# Designing a minibinder for a Streptomyces helicase associated domain

A tryptophan in a loop is the most distinctive residue of this site on a helicase associated domain protein from Streptomyces. An aspartate follows it, then a short helix and a proline-rich tail. All structures and binding outcomes here are predictions, with no measured affinities behind them.

Target: QAPPQPAGRAARQKRQLDHGLAAVEAFRAREGHLDIRQRDTVTLDGEEFKVGQWLNNLRKRWDTLPEDHLQAVTAAGLTPLAQPAHPTSP

Starting minibinder: MSDEERLEELLRGMGEPGYDFEYAMTAALDILFEMARKKLLSPEAEKRYISLYVRYYRRAKKAGGEEESERLGREFRRELREILRAQ

Predicted starting complex, target first:
């Protein structure tokens, strides 16, 4: 069988992103906010999903997200920082 | 202080020397999300500020010095104020 095509990998990565975003929405629906901490979990499709770890890993790669992924995570209400830092001047 | 006042305080600082535009832009987005969750922003305004953030995030990361970052901050502020005014 032929090796996987690059488009197939991109589709899998987008489905994986969408799955994590569904967990984020489940968290928001349960808690009424999106202050997701590293240890937080949510039930998704009857199973535990470690949404806190997922979000932490997403934030580590935030700067390299494809533009459509960046649009999707931003539209879901996520930001690259776990807590907004003060907009500091030196 | 209200969300609108918090947001205006951040925007006032954008473009100033030494101001961390990337942080300020992200902090502003957090406030905008809170306002949208409270139904203080139209769905159209929400789509527009999300698109604005996405367009400027990469440019903020690529800014080649403080002068470029300050210019981007003033541009972002101007566009965001227009989105909010027009809703």
């Amino acid at each position: 069988q032929a090796p996987p095509q690059p488009a197939g990998r991109a589709a899998r990565q987008k489905r994986q992103l969408d799955h994590g975003l569904a967990a984020v929405e489940a968290f928001r629906a349960r808690e009424g906010h999106l202050d997701i901490r590293q240890r937080d979990t949510v039930t998704l499709d009857g199973e535990e999903f470690k949404v806190g770890q997922w979000l932490n890993n997403l934030r580590k790669r935030w700067d390299t997200l494809p533009e459509d992924h960046l649009q999707a995570v931003t539209a879901a209400g996520l930001t690259p920082l776990a807590q907004p830092a003060h907009p500091t001047s030196p | 202080m209200s969300d609108e006042e918090r947001l205006e305080e951040l925007l006032r600082g954008m473009g100033e020397p030494g101001y961390d535009f990337e942080y300020a832009m992200t902090a502003a987005l957090d406030i905008l999300f809170e306002m949208a969750r409270k139904k203080l922003l139209s769905p159209e305004a929400e789509k527009r500020y999300i698109s604005l953030y996405v367009r400027y995030y990469r440019r903020a990361k690529k800014a080649g010095g403080e002068e470029e970052s300050e210019r981007l901050g003033r541009e972002f502020r101007r566009e965001l104020r227009e989105i909010l005014r027009a809703q």

Binder helix 2 initially lies along target T79, P80 and L81, while helix 3 runs from target T74 and A75 past L70 to W62 and D63. Each design mutates the baseline, the best binder so far. Residues belong to the binder unless marked as the target's.

## Design 1: D20N + V54N + K61N

What do three asparagines do?

Prediction: The calculation strongly disfavors them, and no reliable complex emerges. Loop residue D20 has no lasting contact, but in helix 3, V54 rests against target L70 and Q71, and K61 forms a salt bridge with target D63. Losing either nonpolar contact or charge pairing could be responsible.

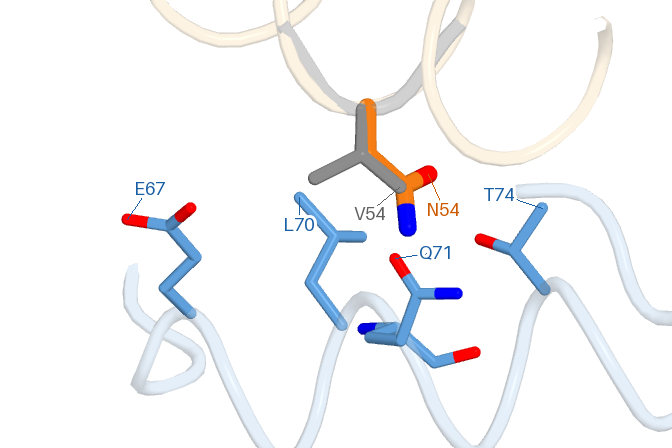
V54N overlaid on the earlier pose near target L70 and Q71, with the old side chain gray, the new one orange and target residues blue. These views use one predicted model apiece and draw its polar contacts as dashes; the text follows the consensus of the predictions, so the two can differ.

## Design 2: I50T

Can threonine replace isoleucine in helix 3?

Prediction: Affinity is predicted to decrease, and the pose becomes uncertain. I50 covers target T74 and A75; smaller, more polar threonine probably covers them less well.

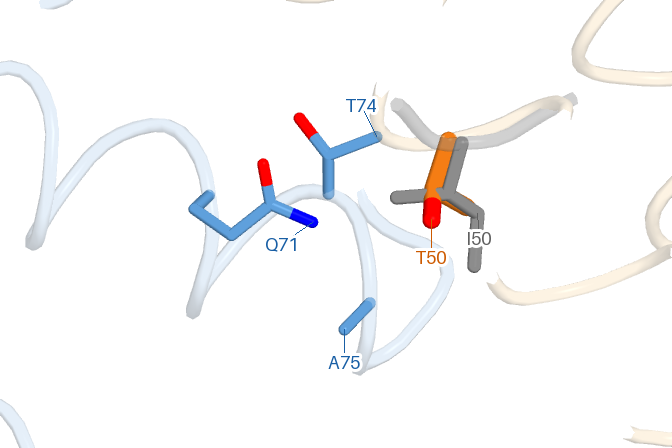
I50T beside target T74 and A75.

## Design 3: G18Q + A24M + R58F

How do two enlargements and an aromatic ring fare?

Prediction: Together they are predicted to destabilize the complex. F58 meets target L70 but loses the hydrogen bond from R58 to the target L65 backbone. Positions 18 and 24 lose faint contacts with the target's tail. The three effects cannot be separated.

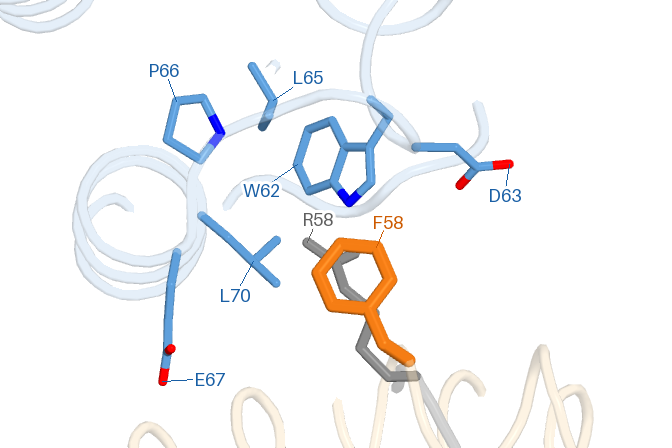
R58F near target L65 and L70.

## Design 4: R58W

What about tryptophan alone at this helix 3 position?

Prediction: The calculation disfavors it. W58 only grazes target D63, T64, L65 and L70, and the backbone hydrogen bond disappears, although L29 gains target T74. The bulky ring seems to fit too loosely to compensate.

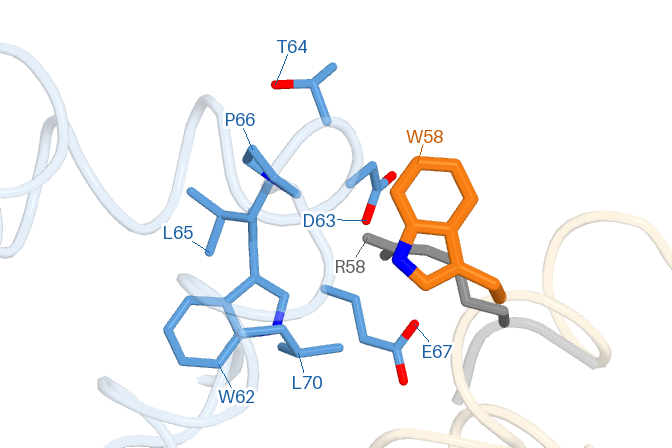
R58W near target D63, T64, L65 and L70.

## Design 5: T26R + D30S + R58E

What happens when charges change on both helices?

Prediction: The combination is predicted to be very damaging, leaving no dependable pose. In the baseline, T26 contacts target T79, P80 and L81, and D30 contacts target P84. Arginine may crowd the first patch, while E58 may repel target D63.

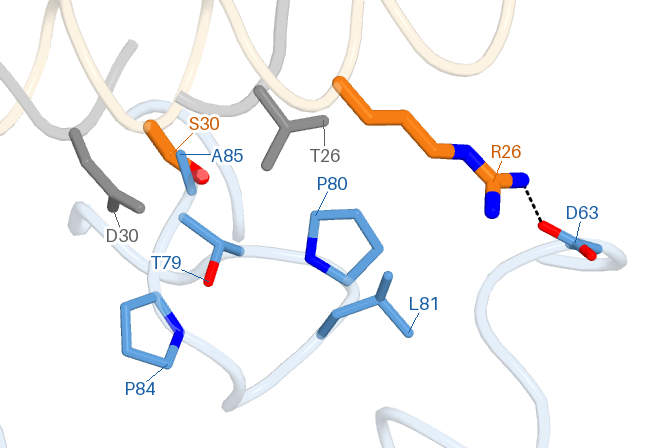
T26R and D30S near target T79, P80, L81 and P84.

## Design 6: F33K

Can lysine stand in for phenylalanine in helix 2?

Prediction: Predicted affinity falls, and the binder cannot be placed reliably. F33 lies over target T74, G77 and T79. Glycine leaves backbone exposed, which plausibly suits a flat ring better than a flexible, charged chain.

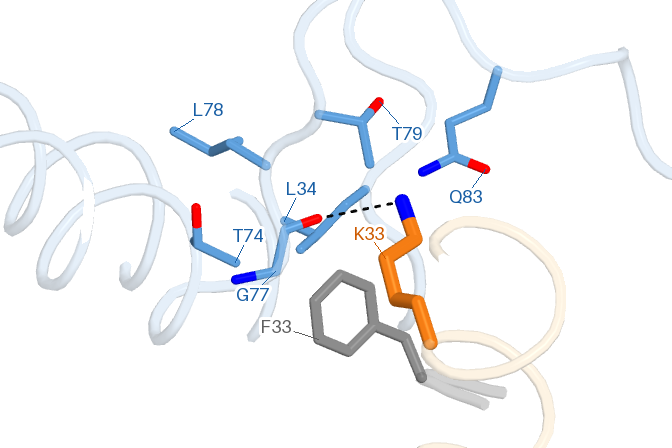
F33K near target T74, G77 and T79.

## Design 7: R58K

Does the kind of positive side chain matter?

Prediction: Lysine is favored by the calculation, and R58K joins the baseline. K58 keeps the hydrogen bond to the target L65 backbone, adds one to the target D63 backbone and touches target L70. Its slimmer tip may fit this loop better. Elsewhere, L29 gains target T74 and Y23 loses target L81.

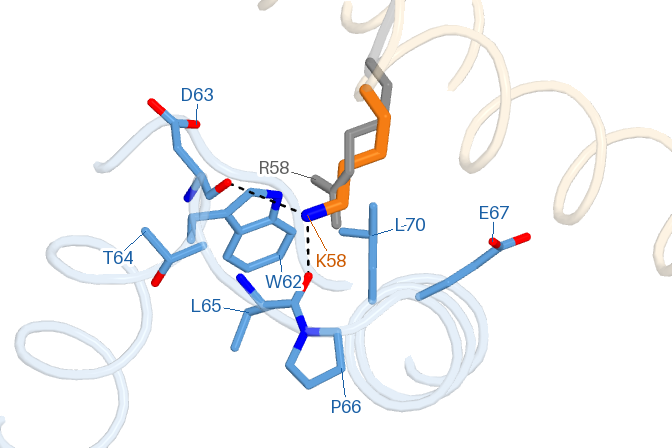
R58K beside target D63, L65 and L70.

## Design 8: I50Q

How does a longer polar residue do at position 50?

Prediction: The mutation is predicted to destabilize the complex. Q50 still reaches target T74 and A75, though T26 loses target T79. Together with I50T, this suggests that contact here needs to be hydrophobic.

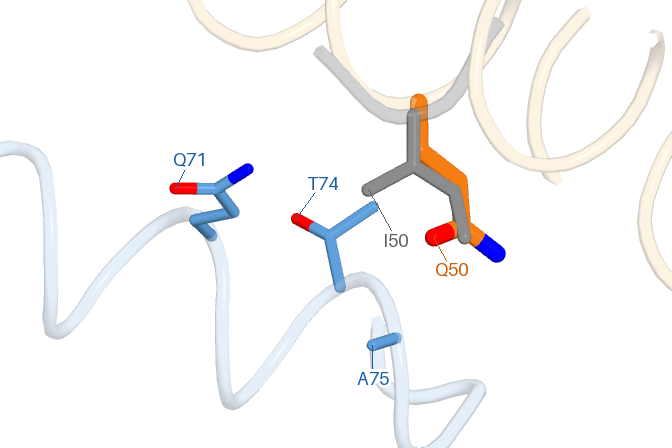
Position 50, with I50Q, near target T74 and A75.

## Design 9: Y53F

Does this helix 3 tyrosine need its hydroxyl?

Prediction: Its removal is predicted to be tolerated, with little change, so the baseline keeps Y53. F53 retains target T74 and adds target P80, while T26 loses target T79. The ring appears sufficient at this stage.

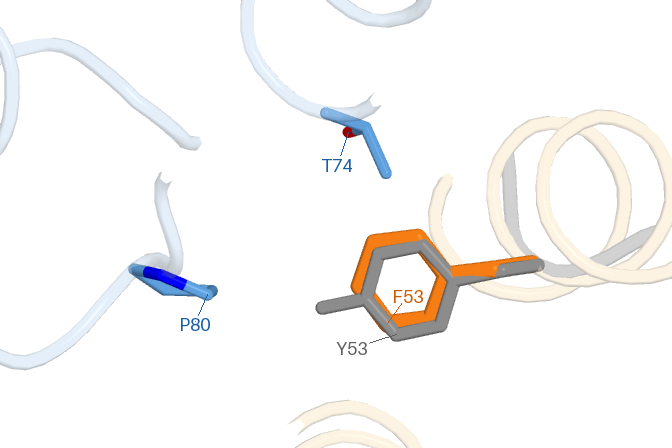
Y53F beside target T74 and P80.

## Design 10: F33M + V54L + K58R

What do three conservative mutations add up to?

Prediction: Predicted affinity drops sharply, with no trustworthy pose. Methionine removes the ring over target T74 and G77, leucine adds bulk where V54 meets target E67, L70 and Q71, and arginine reverses a favored mutation. Shape may matter even when chemistry is similar.

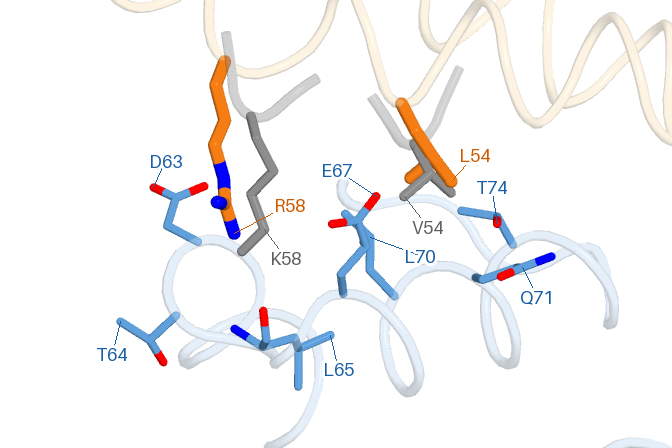
K58R and V54L near target D63, L65, E67, L70 and Q71.

## Design 11: T26N

What does asparagine do in helix 2?

Prediction: It is predicted to stabilize the complex and is carried forward. Where the baseline's T26 touches target T79, N26 lies against target P80 and L81. D30 now contacts and hydrogen-bonds to target T79, and Y23 regains target L81. The benefit may come from these neighbors settling into place.

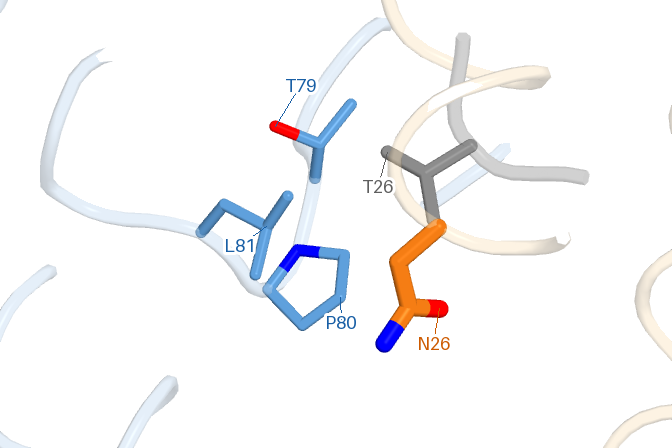
T26N beside target T79, P80 and L81.

## Design 12: Y53F + Y57T + K58R

How does helix 3 respond to this trio?

Prediction: The calculation disfavors it. The pose shifts, and F53 cannot make the hydrogen bond that Y53 now forms with target W62. T57 bonds to that tryptophan instead and keeps target L70, but loses the ring that covers target W62 and D63. R58 bonds to the target's loop backbone. Despite new contacts elsewhere, D30 loses target T79 and Y23 loses target L81, so the cost may spread across both helices.

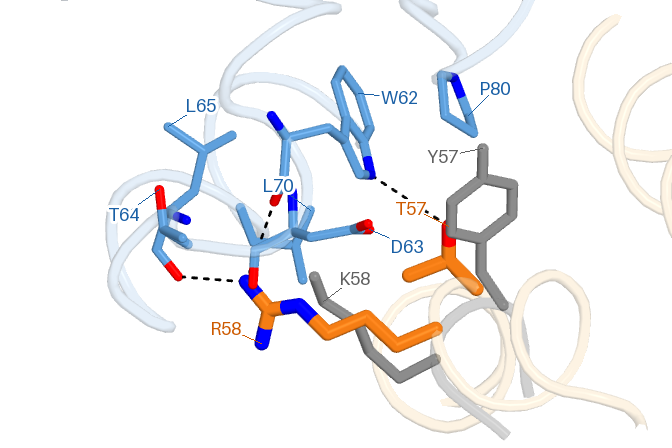
K58R and Y57T near target W62, D63, L65 and L70, with the old binder overlaid on the new pose.

## Design 13: Y53H + V54Q + Y57F

Can two different rings and a glutamine serve here?

Prediction: They are predicted to destabilize the complex severely, and no convincing pose is found. The mutations alter the hydrogen-bond partner of target W62, put an amide against target L70 and remove the Y57 hydroxyl. Any of these could contribute.

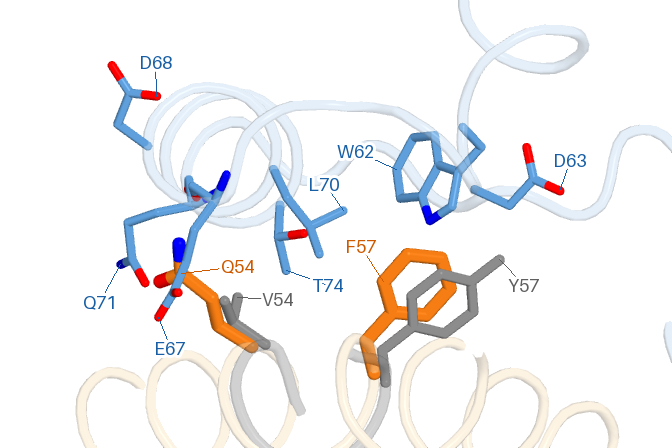
Y57F and V54Q overlaid on the earlier pose near target W62, D63, L70 and Q71.

## Design 14: L29Q

Can this helix 2 position be polar?

Prediction: Predicted affinity decreases greatly. L29 contacts target T74 and T79, whereas Q29 keeps only the latter, and D30 loses its hold on that same threonine. Leucine probably provides a nonpolar fit that also supports the neighboring hydrogen bond.

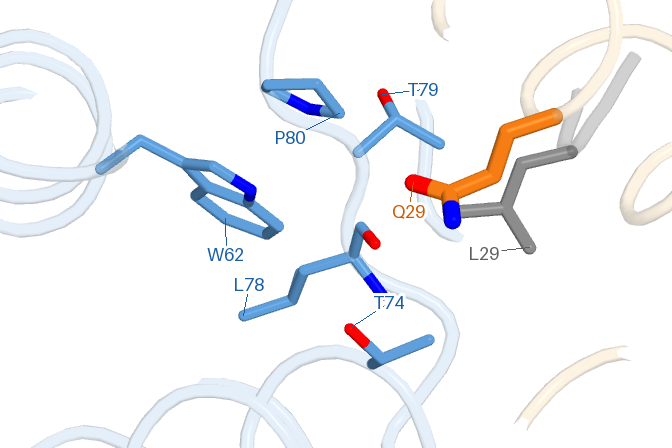
L29Q near target T74 and T79.

## Design 15: R6H + Y57W + K58M

What follows from removing two positive charges and enlarging a ring?

Prediction: The set is predicted to be advantageous and becomes the baseline. Like Y57, W57 covers target W62, D63 and L70, perhaps more fully. M58 trades the backbone hydrogen bond for contact with target E67, so that bond appears dispensable. In helix 1, H6 just brushes target A85, where R6 has no steady contact. Y53 gains target L70, while I50 loses target A75 and V54 loses target Q71. No single mutation can be credited.

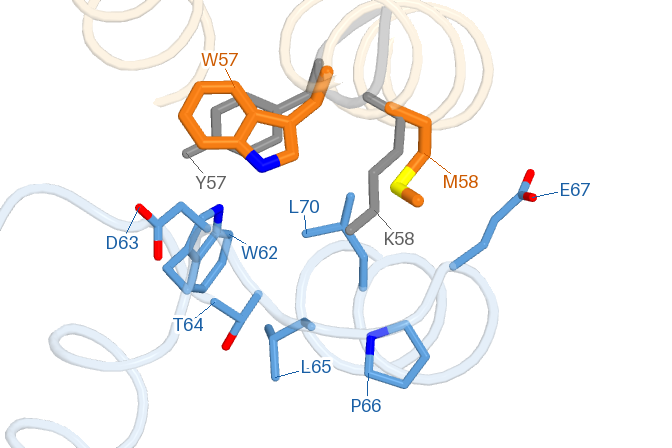
Y57W and K58M near target W62, D63, E67 and L70.

## Design 16: L29Q + F33R + V54Y

How do larger or more polar replacements fare together?

Prediction: They are heavily disfavored by the calculation, and the pose is unresolved. L29 and F33 no longer offer nonpolar surfaces to target T79 and G77, and tyrosine may be too large against target L70. L29Q is already very costly alone, so the other contributions are unclear.

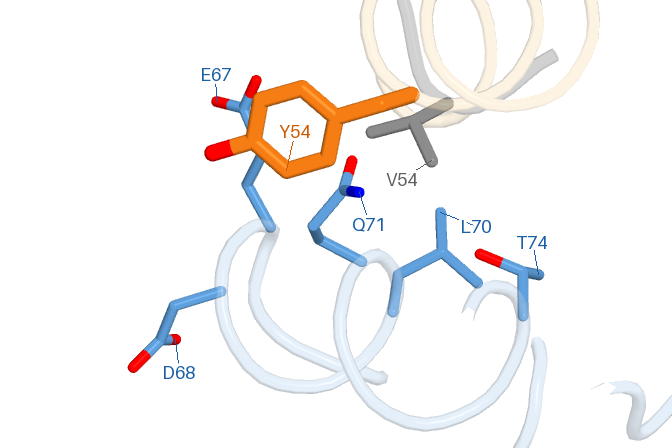
V54Y overlaid on the earlier pose near target L70 and Q71.

## What the target asks of a binder

Design 15 is the best overall, carrying R6H + T26N + Y57W + R58M relative to the start. Its predicted affinity is much higher, and its interface is modelled with confidence.

Final minibinder: MSDEEHLEELLRGMGEPGYDFEYAMNAALDILFEMARKKLLSPEAEKRYISLYVRYWMRAKKAGGEEESERLGREFRRELREILRAQ

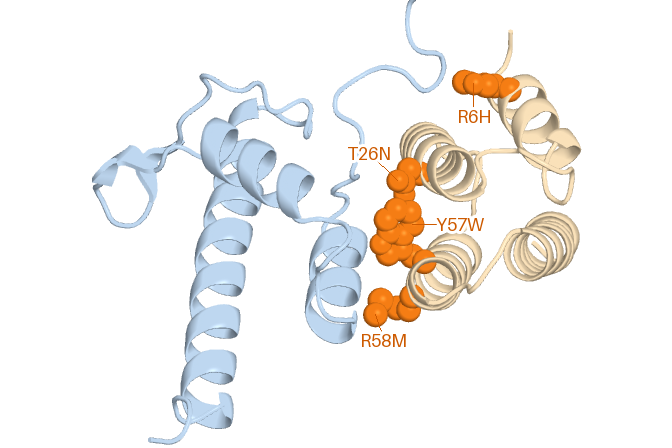
The final complex, with the target pale blue, the binder pale orange and side chains that differ from the start as orange spheres.

On helix 2, the predictions favor hydrophobic L29 and aromatic F33 over target T79 and G77. They also favor the arrangement in which N26 meets target P80 and L81, Y23 meets target L81, and D30 hydrogen-bonds to target T79.

On helix 3, they favor nonpolar I50 against target T74, a ring at 53, and a large aromatic at 57 over target W62, D63 and L70. Slim, flexible lysine or methionine suits position 58. The best design also retains compact V54 against target L70 and the salt bridge from K61 to target D63, though neither position is tested alone.

The calculations argue against polar replacements at 29 and 50, lysine at 33 and tryptophan at 58. Changing V54 also calls for caution, since every combination that does so is strongly disfavored.